The target was an Hpt domain-containing protein from Vibrio: MSNTEFPILDQNVVDQVVSDTGIEILPLLIDSYLDESKIRLGNIAQAVESKDGETLEFEVHTLGSTSLAIGVEALGRLSRQIEHLCLEGKHDEAFALYPQVSELAERSHSALQTLKQGL

The starting binder was a nanobody, numbered sequentially along its chain: QVQLQESGGGLVQPGGSLRLSCAASGSIDSNDFIGWYRQAPGKQREPVAISPSEGEPWYAEPVKGRFTISRDNAQNKVYLQMNSLKPEDTAVYYCWLLIFANLRQSWGQGTQVTVSS

The two are predicted to dock like this:
Amino acid sequence: MSNTEFPILDQNVVDQVVSDTGIEILPLLIDSYLDESKIRLGNIAQAVESKDGETLEFEVHTLGSTSLAIGVEALGRLSRQIEHLCLEGKHDEAFALYPQVSELAERSHSALQTLKQGL
Amino acid sequence: QVQLQESGGGLVQPGGSLRLSCAASGSIDSNDFIGWYRQAPGKQREPVAISPSEGEPWYAEPVKGRFTISRDNAQNKVYLQMNSLKPEDTAVYYCWLLIFANLRQSWGQGTQVTVSS
Repeated sequence: MSNTEFPILDQNVVDQVVSDTGIEILPLLIDSYLDESKIRLGNIAQAVESKDGETLEFEVHTLGSTSLAIGVEALGRLSRQIEHLCLEGKHDEAFALYPQVSELAERSHSALQTLKQGL
Repeated sequence: QVQLQESGGGLVQPGGSLRLSCAASGSIDSNDFIGWYRQAPGKQREPVAISPSEGEPWYAEPVKGRFTISRDNAQNKVYLQMNSLKPEDTAVYYCWLLIFANLRQSWGQGTQVTVSS
């Protein structure tokens, strides 16, 4: 796997979550992640529209942490990238990445729904 | 780190009831998962009842209709009401907390439930 392209779902992380909590927990975790991440993404969209770098920083930190924990790798990494830009004060560069966040989130949510349906 | 302490286990006849309690040393966030696992001798630990952040509690098939989980976030407690107990419910029951933000788990030390004539 290259450094510049991450999978939508990191199966190794998903497998570790299953090993740690049991397969029965995974559908519950996916549902909670979908609900929570939608809230984060709505707040991100609003922060970008209003040019609110401080809120964007907080929201992508939260989305990044929860995404990486459950194995939503690509979205989590993009969130980290945006967070880093915010921490360096490069807010216009951070805002410019929002279309990629929006597109990747839709793909990530679809992948999680597919994963849940195959359980 | 949140510490969990179970109580309420014991010996009960088949058909009887027990109520397990779990006290947490710190706040339980409404977004966190809290619940109960059990481990019978020679078996793997398995989930029994899970109270997710939102939605209905989840129950393992063998306990549906007999067990009820409830949580009191104000008092940092979770309960498991176990009715119509059967010998196959005999196990050590563990309180379990999953912090949603980072998926770190906390476990209690367990309480023994024995269902026998």

The site was a helical surface, where the target's hydrophobic Ile25, Leu28, Leu29, Ala69 and Ile70 lay among polar residues such as Asp20, Thr21, Glu24, Ser32 and Glu36. All the structures and binding changes we'll discuss were computed predictions, not observations. Each round altered the parent, meaning the best binder so far.

## Round 1: CDR2 and CDR3

We began with p.Trp58His + p.Phe100Leu + p.Ala101Tyr. On the target, Trp58 had rested against Glu24 and Leu28, and Phe100 against Ser32, Tyr33 and Glu36, while Ala101 grazed Ser65 and Thr66.

Following these substitutions, the target was predicted to be bound far worse than by the parent. The binder shifted, taking His58 to the target's Asp31, Ser32 and Asp35 and Leu100 to its Thr66, while Tyr101 found no stable partner. Losing two large aromatic surfaces may have unseated it.

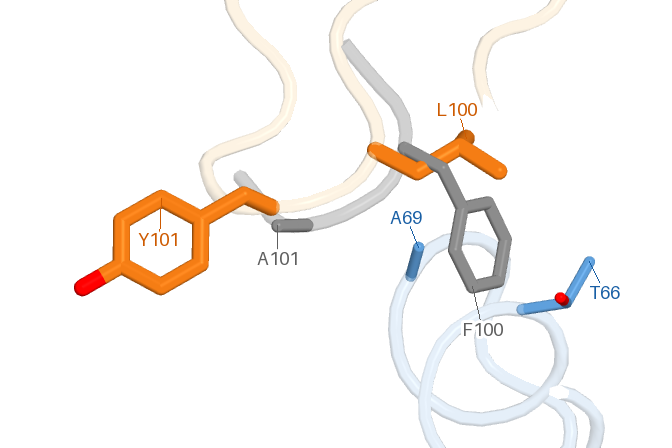
Here are p.Phe100Leu + p.Ala101Tyr near target Thr66 and Ala69, with the old binder overlaid on the new pose, old side chains gray, new ones orange and target residues blue. Dashes in these pictures mark polar contacts in a single prediction; the description keeps to bonds found in a majority of the models.

## Round 2: Position 100

Next, p.Phe100Tyr added a hydroxyl to the ring lying against target Ser32, Tyr33 and Glu36. Predicted binding remained comparable, so the parent stayed. Tyrosine kept those contacts and reached target Thr66, suggesting room for the hydroxyl but little reward.

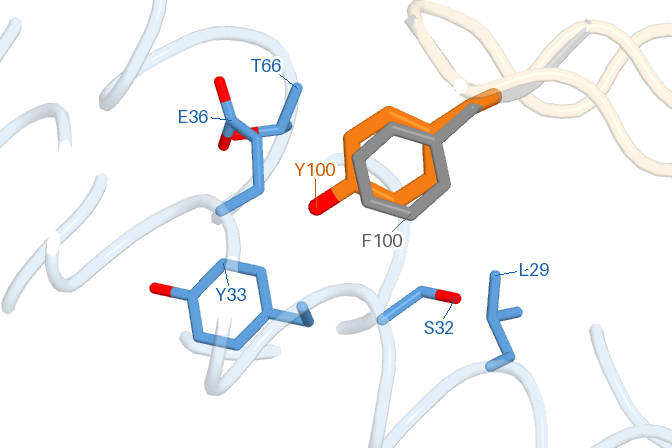
This is p.Phe100Tyr beside target Ser32, Tyr33, Glu36 and Thr66.

## Round 3: CDR1 and CDR2

Let's talk about p.Phe33Leu + p.Ser53Gly + p.Trp58Arg. Phe33 had covered target Leu28, Leu29 and Ser32, Ser53 had hydrogen-bonded to that serine, and Trp58 had met target Glu24 and Leu28.

The combination hurt predicted binding badly. Arg58 formed a salt bridge with target Asp31, but Ser53's hydrogen bond vanished, as did binder Tyr37's bond to the target's Thr21 backbone. The new charge pair apparently could not repay the lost rings and bonds.

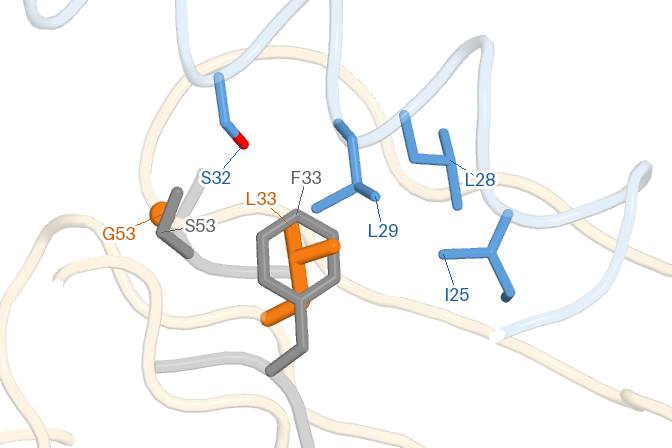
Here p.Phe33Leu + p.Ser53Gly face target Leu28, Leu29 and Ser32.

## Round 4: Position 52

With p.Pro52Val, we changed a CDR2 residue that had no lasting target contact. Against the parent, predicted binding was stronger, and this became the new parent. Valine made no steady contact either, although binder Phe100 now reached target Thr66. Removing proline's backbone constraint may have let the loop settle, but the contacts offered no clear explanation.

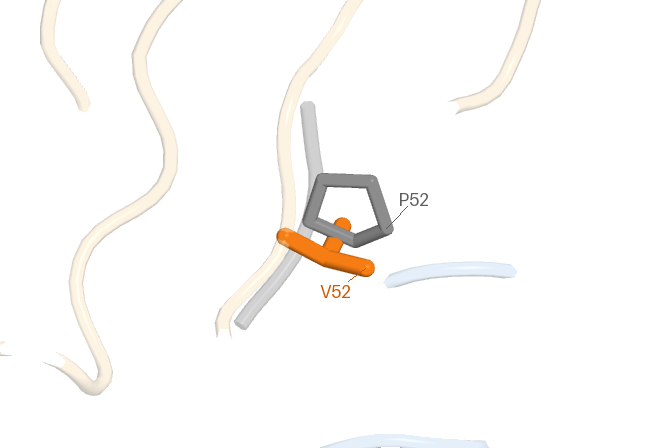
This is p.Pro52Val, with no target residue close enough to draw.

## Round 5: Position 50

Then p.Ile50Met replaced a CDR2 side chain nestled against target Ile25 and Leu28. The target was now expected to be bound worse than by the parent. Methionine kept only Ile25, which binder Trp96 stopped touching. A flexible chain probably fitted this hydrophobic spot less well than compact, branched isoleucine.

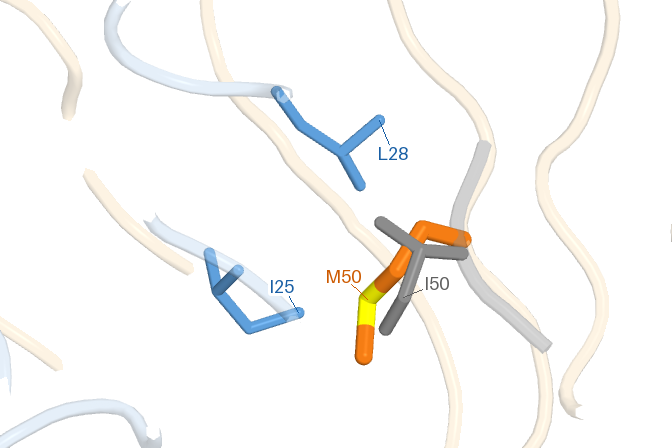
Here p.Ile50Met sits by target Ile25 and Leu28.

## Round 6: Position 101

In CDR3, p.Ala101His enlarged a residue that only brushed target Ser65, Thr66 and Ala69. Modelled binding remained comparable, and the parent was kept. Histidine brushed the same residues, so its ring apparently found nothing to grip.

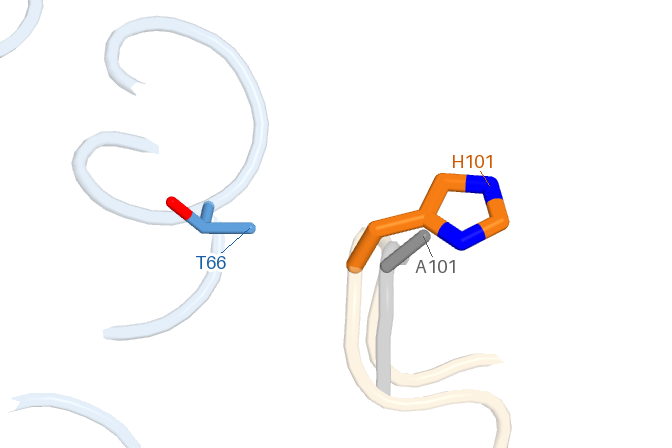
This is p.Ala101His near target Thr66.

## Round 7: Positions 50, 103 and 105

Consider p.Ile50Arg + p.Leu103Tyr + p.Gln105His. On the target, Ile50 had touched Ile25 and Leu28, and Leu103 had touched Val17, Ala69 and Ile70. Gln105 had leaned on target Thr21 and hydrogen-bonded to the Asp20 backbone.

The set hurt predicted binding severely. No reliable pose emerged, leaving no contacts to interpret. Burying arginine's charge against hydrophobic residues was a plausible cause, though this round could not isolate it.

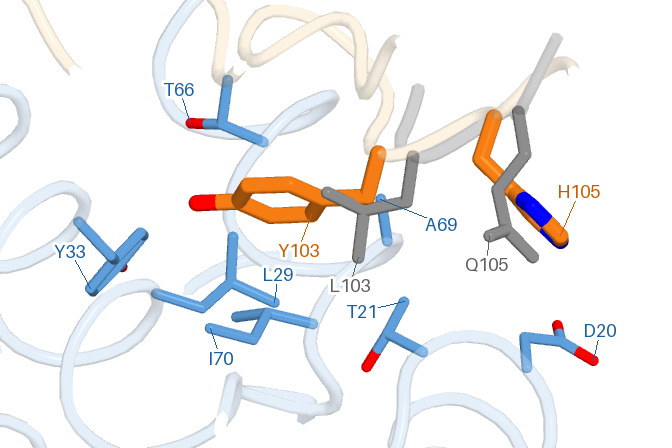
Here are p.Leu103Tyr + p.Gln105His with target Asp20, Thr21, Ala69 and Ile70.

## Round 8: Positions 31 and 101

Next came p.Asn31Arg + p.Ala101Leu. Asn31, in CDR1, had skimmed target Glu36, and Ala101 had skimmed target Ser65, Thr66 and Ala69.

Against the parent, computed binding was stronger, and both were carried forward. Arg31 formed a salt bridge with target Glu36, while Leu101 made only light contacts, now including target Thr62. The charge pairing was an attractive explanation, but either substitution could have contributed.

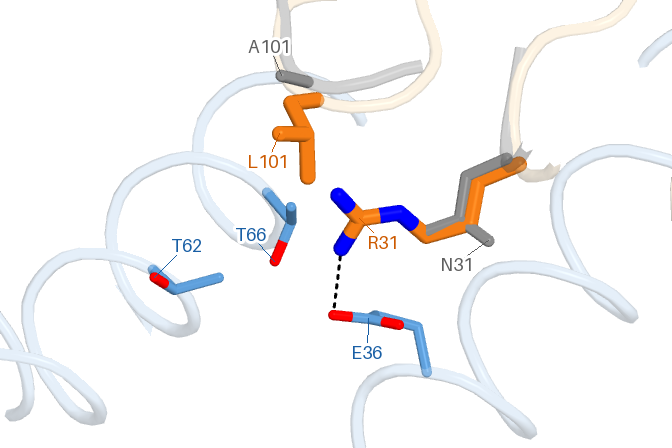
These are p.Asn31Arg + p.Ala101Leu with target Glu36, Thr62 and Thr66.

## Round 9: Positions 55, 98 and 101

We then tried p.Gly55Asp + p.Leu98Ile + p.Leu101Gly. Gly55 had no regular partner, Leu98 lay against target Leu29, and Leu101 lightly touched the stretch around target Thr66.

Afterwards, the target was predicted to be bound much worse than by the parent. Asp55 sat near the target's like-charged Asp35, Ile98 lost Leu29, and binder Phe33 and Trp96 left target Ile25. Repulsion and looser packing probably both counted.

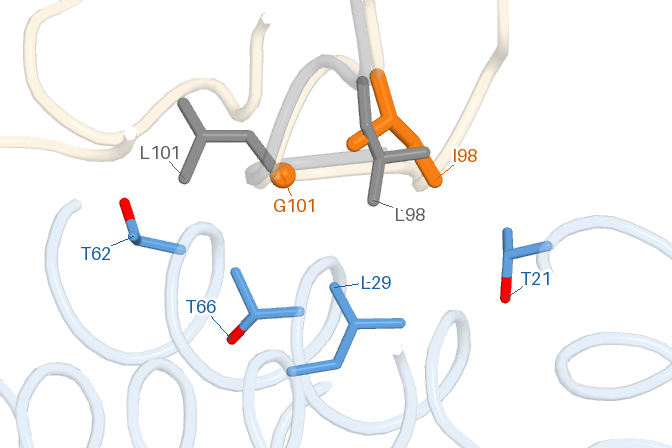
Here are p.Leu98Ile + p.Leu101Gly near target Thr21, Leu29, Thr62 and Thr66.

## Round 10: Position 50

With p.Ile50Asn, a polar amide replaced the hydrocarbon facing target Ile25 and Leu28. Predicted binding deteriorated sharply. Asparagine scarcely reached either residue, and binder Phe33 and Pro47 lost target Ile25 and Glu24, respectively. This spot seemed to need a well-fitting nonpolar side chain.

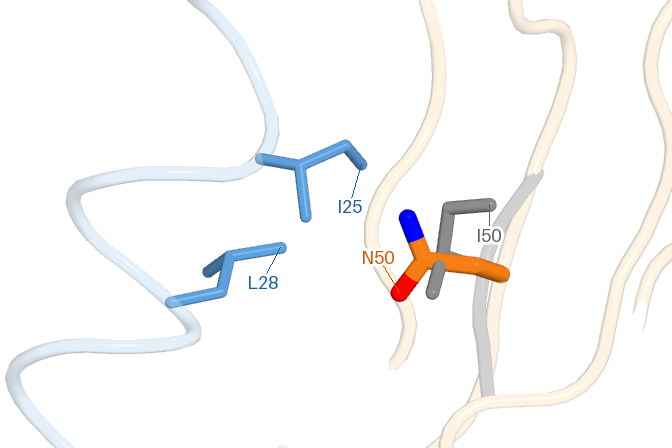
This is p.Ile50Asn opposite target Ile25 and Leu28.

## Round 11: All three loops

Let's turn to p.Ser30Glu + p.Pro57His + p.Ile99Pro. None of the old residues had touched the target consistently.

The trio helped predicted binding and joined the parent. The new residues made no steady contacts either, but others rearranged. Binder Leu98 gained target Thr21 and Leu101 settled against target Thr62, while binder Ile50, Trp96 and Phe100 gave up some packing and Arg31 neared the target's like-charged Arg40. Altered loop shape may have helped, but the contacts did not explain the gain.

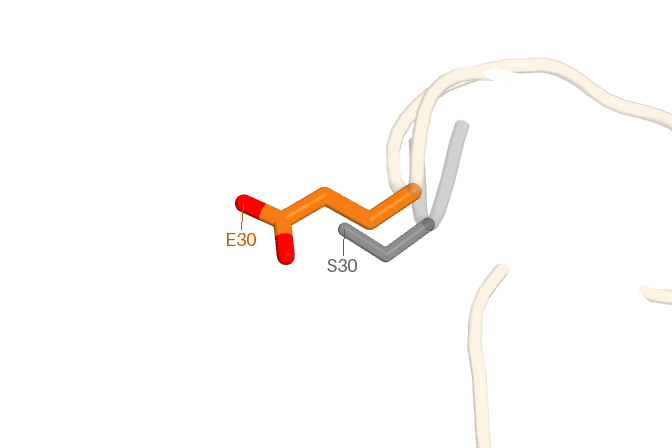
This is p.Ser30Glu, with no target residue near enough to show.

## Round 12: Positions 33, 98 and 100

Next was p.Phe33Tyr + p.Leu98Trp + p.Phe100Tyr. On the target, Phe33 had spanned Ile25, Leu28, Leu29 and Ser32, Leu98 had met Thr21 and Leu29, and Phe100 had met Thr66.

Against the parent, predicted binding was far weaker. Binder Tyr33 and Tyr100 hydrogen-bonded to target Ser32 and Glu36, respectively, and Trp98 reached target Val17 and Ala69. Yet that Tyr33 lost target Ile25 and Leu28, and binder Leu103 lost target Leu29 and Ile70. The added bulk probably disturbed the hydrophobic fit.

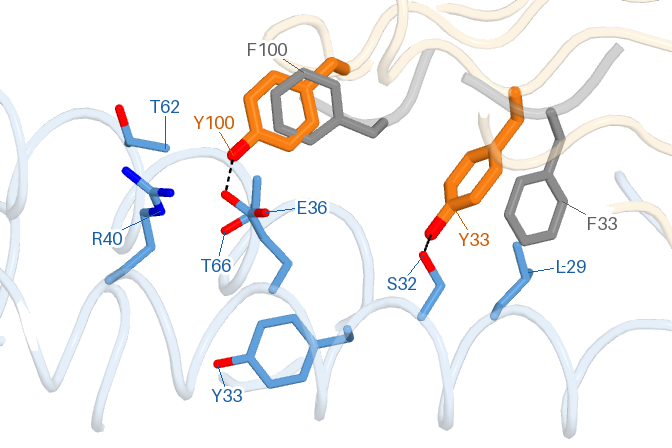
Here p.Phe33Tyr + p.Phe100Tyr face target Leu29, Ser32, Glu36 and Thr66.

## Round 13: Position 101

Alone, p.Leu101Gly removed the side chain now resting on target Thr62 and Ser65. The target was expected to be bound worse than by the parent. Glycine only grazed target Ser65, Thr66 and Ala69, so lost packing or a floppier loop could have been responsible.

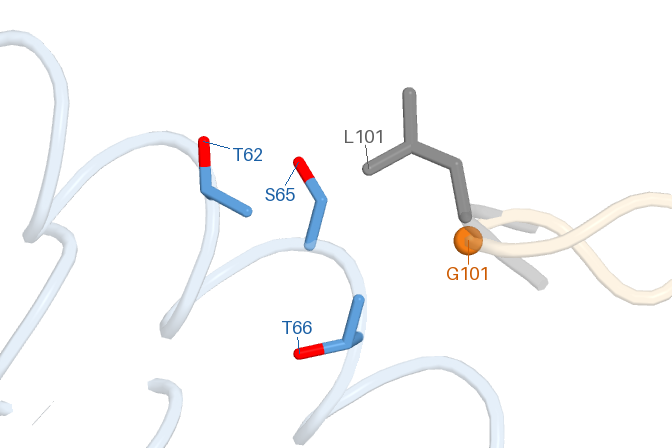
This is p.Leu101Gly by target Thr62, Ser65 and Thr66.

## Round 14: Positions 33 and 50

Then came p.Phe33Leu + p.Ile50Phe. Phe33 had covered target Ile25, Leu28, Leu29 and Ser32, and Ile50 had shared Ile25.

Modelled binding deteriorated greatly. Phe50 still met Ile25, but Leu33 kept only Leu28, and binder Leu101 lost its packing. Both replacements were hydrophobic, which suggested that shape mattered too.

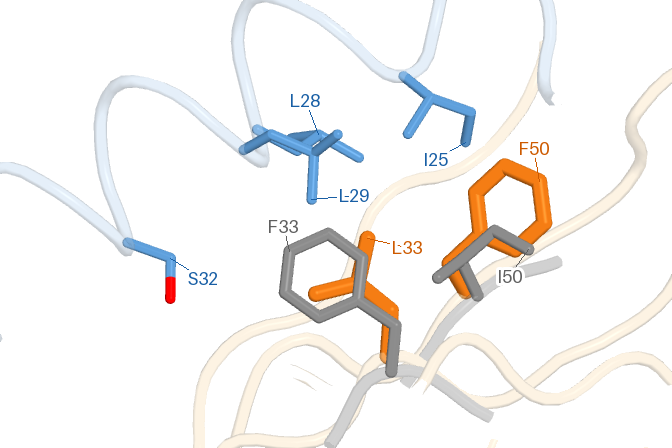
Here are p.Phe33Leu + p.Ile50Phe against target Ile25, Leu28, Leu29 and Ser32.

## Round 15: Position 103

Take p.Leu103Tyr, at a CDR3 residue touching target Leu29, Ala69 and Ile70. It left predicted binding about the same and was not kept. Tyrosine held those contacts and added target Val17, but binder Phe33 and Ile50 lost target Ile25, and Gln105 lost its hydrogen bond. Gains and losses apparently balanced.

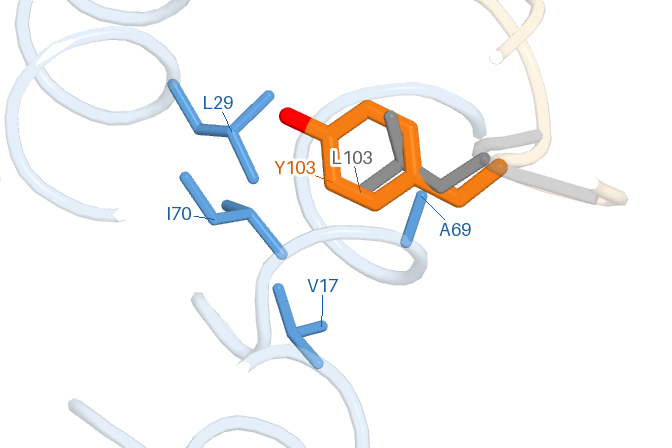
This is p.Leu103Tyr among target Val17, Leu29, Ala69 and Ile70.

## Round 16: Positions 103 and 105

Next we had p.Leu103Tyr + p.Gln105His. Leu103 had touched target Leu29, Ala69 and Ile70, and Gln105 had hydrogen-bonded to the target's Asp20 backbone.

Against the parent, computed binding was equivalent, so neither was adopted. Tyr103 again added target Val17, and His105 lay against Asp20 without the bond, which therefore seemed dispensable. This pointed to Arg50 as the trouble in round 7, although the parent had since changed.

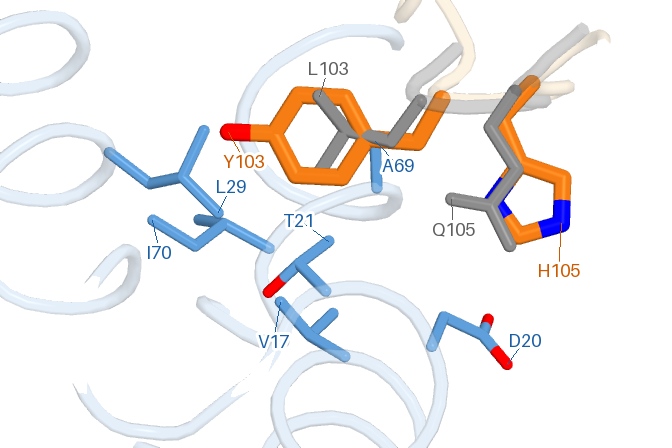
Here are p.Leu103Tyr + p.Gln105His near target Val17, Asp20, Ala69 and Ile70.

## Round 17: Position 100

We returned to p.Phe100Tyr, with the old ring now resting only on target Thr66. The target was predicted to be bound about as well as by the parent, which stayed. Tyrosine kept Thr66, while binder Leu101 and Leu103 lost some packing. Again the hydroxyl seemed merely tolerated.

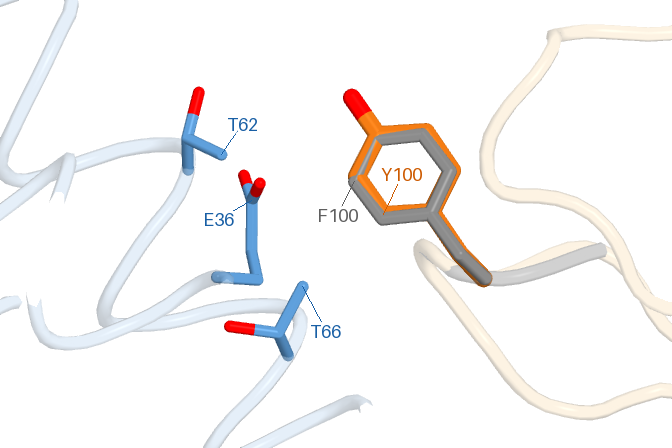
This is p.Phe100Tyr near target Glu36, Thr62 and Thr66.

## What the target wants

The best design came from round 11 and carried p.Ser30Glu + p.Asn31Arg + p.Pro52Val + p.Pro57His + p.Ile99Pro + p.Ala101Leu: QVQLQESGGGLVQPGGSLRLSCAASGSIDERDFIGWYRQAPGKQREPVAISVSEGEHWYAEPVKGRFTISRDNAQNKVYLQMNSLKPEDTAVYYCWLLPFLNLRQSWGQGTQVTVSS

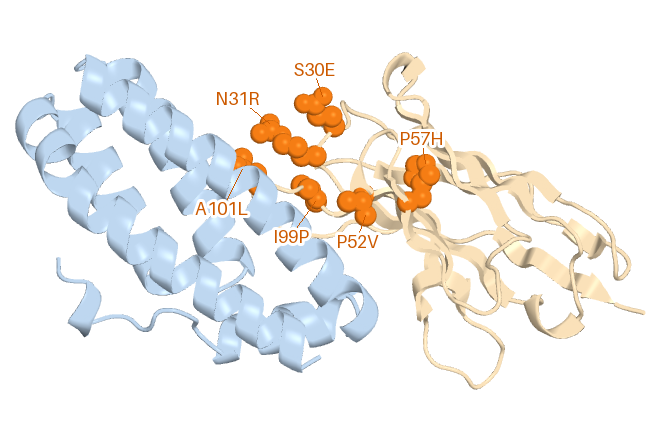
The whole final complex shows the target in pale blue, the binder in pale orange and the side chains changed from the start as orange spheres.

Its modelled interface was confident, and its predicted binding was far better than at the start.

The predictions favored close hydrophobic packing over target Ile25, Leu28 and Leu29, supplied by binder Phe33, Ile50, Trp58 and Leu98. The case for isoleucine at 50 was clearest, since the others were changed only in combinations. Around that core, the favored binder had arginine at 31 for target Glu36, valine at 52, and leucine at 101 for target Thr62 and Ser65, with framework Tyr37 bonding to the target's Thr21 backbone. Tyrosine was acceptable at 100 or 103, as was histidine at 105 alongside Tyr103.

The predictions argued against polar, charged or flexible residues at 50 and glycine at 101, and more tentatively against an acid near target Asp35. Above all, they disfavored trading the core's fit for extra hydrogen bonds or salt bridges.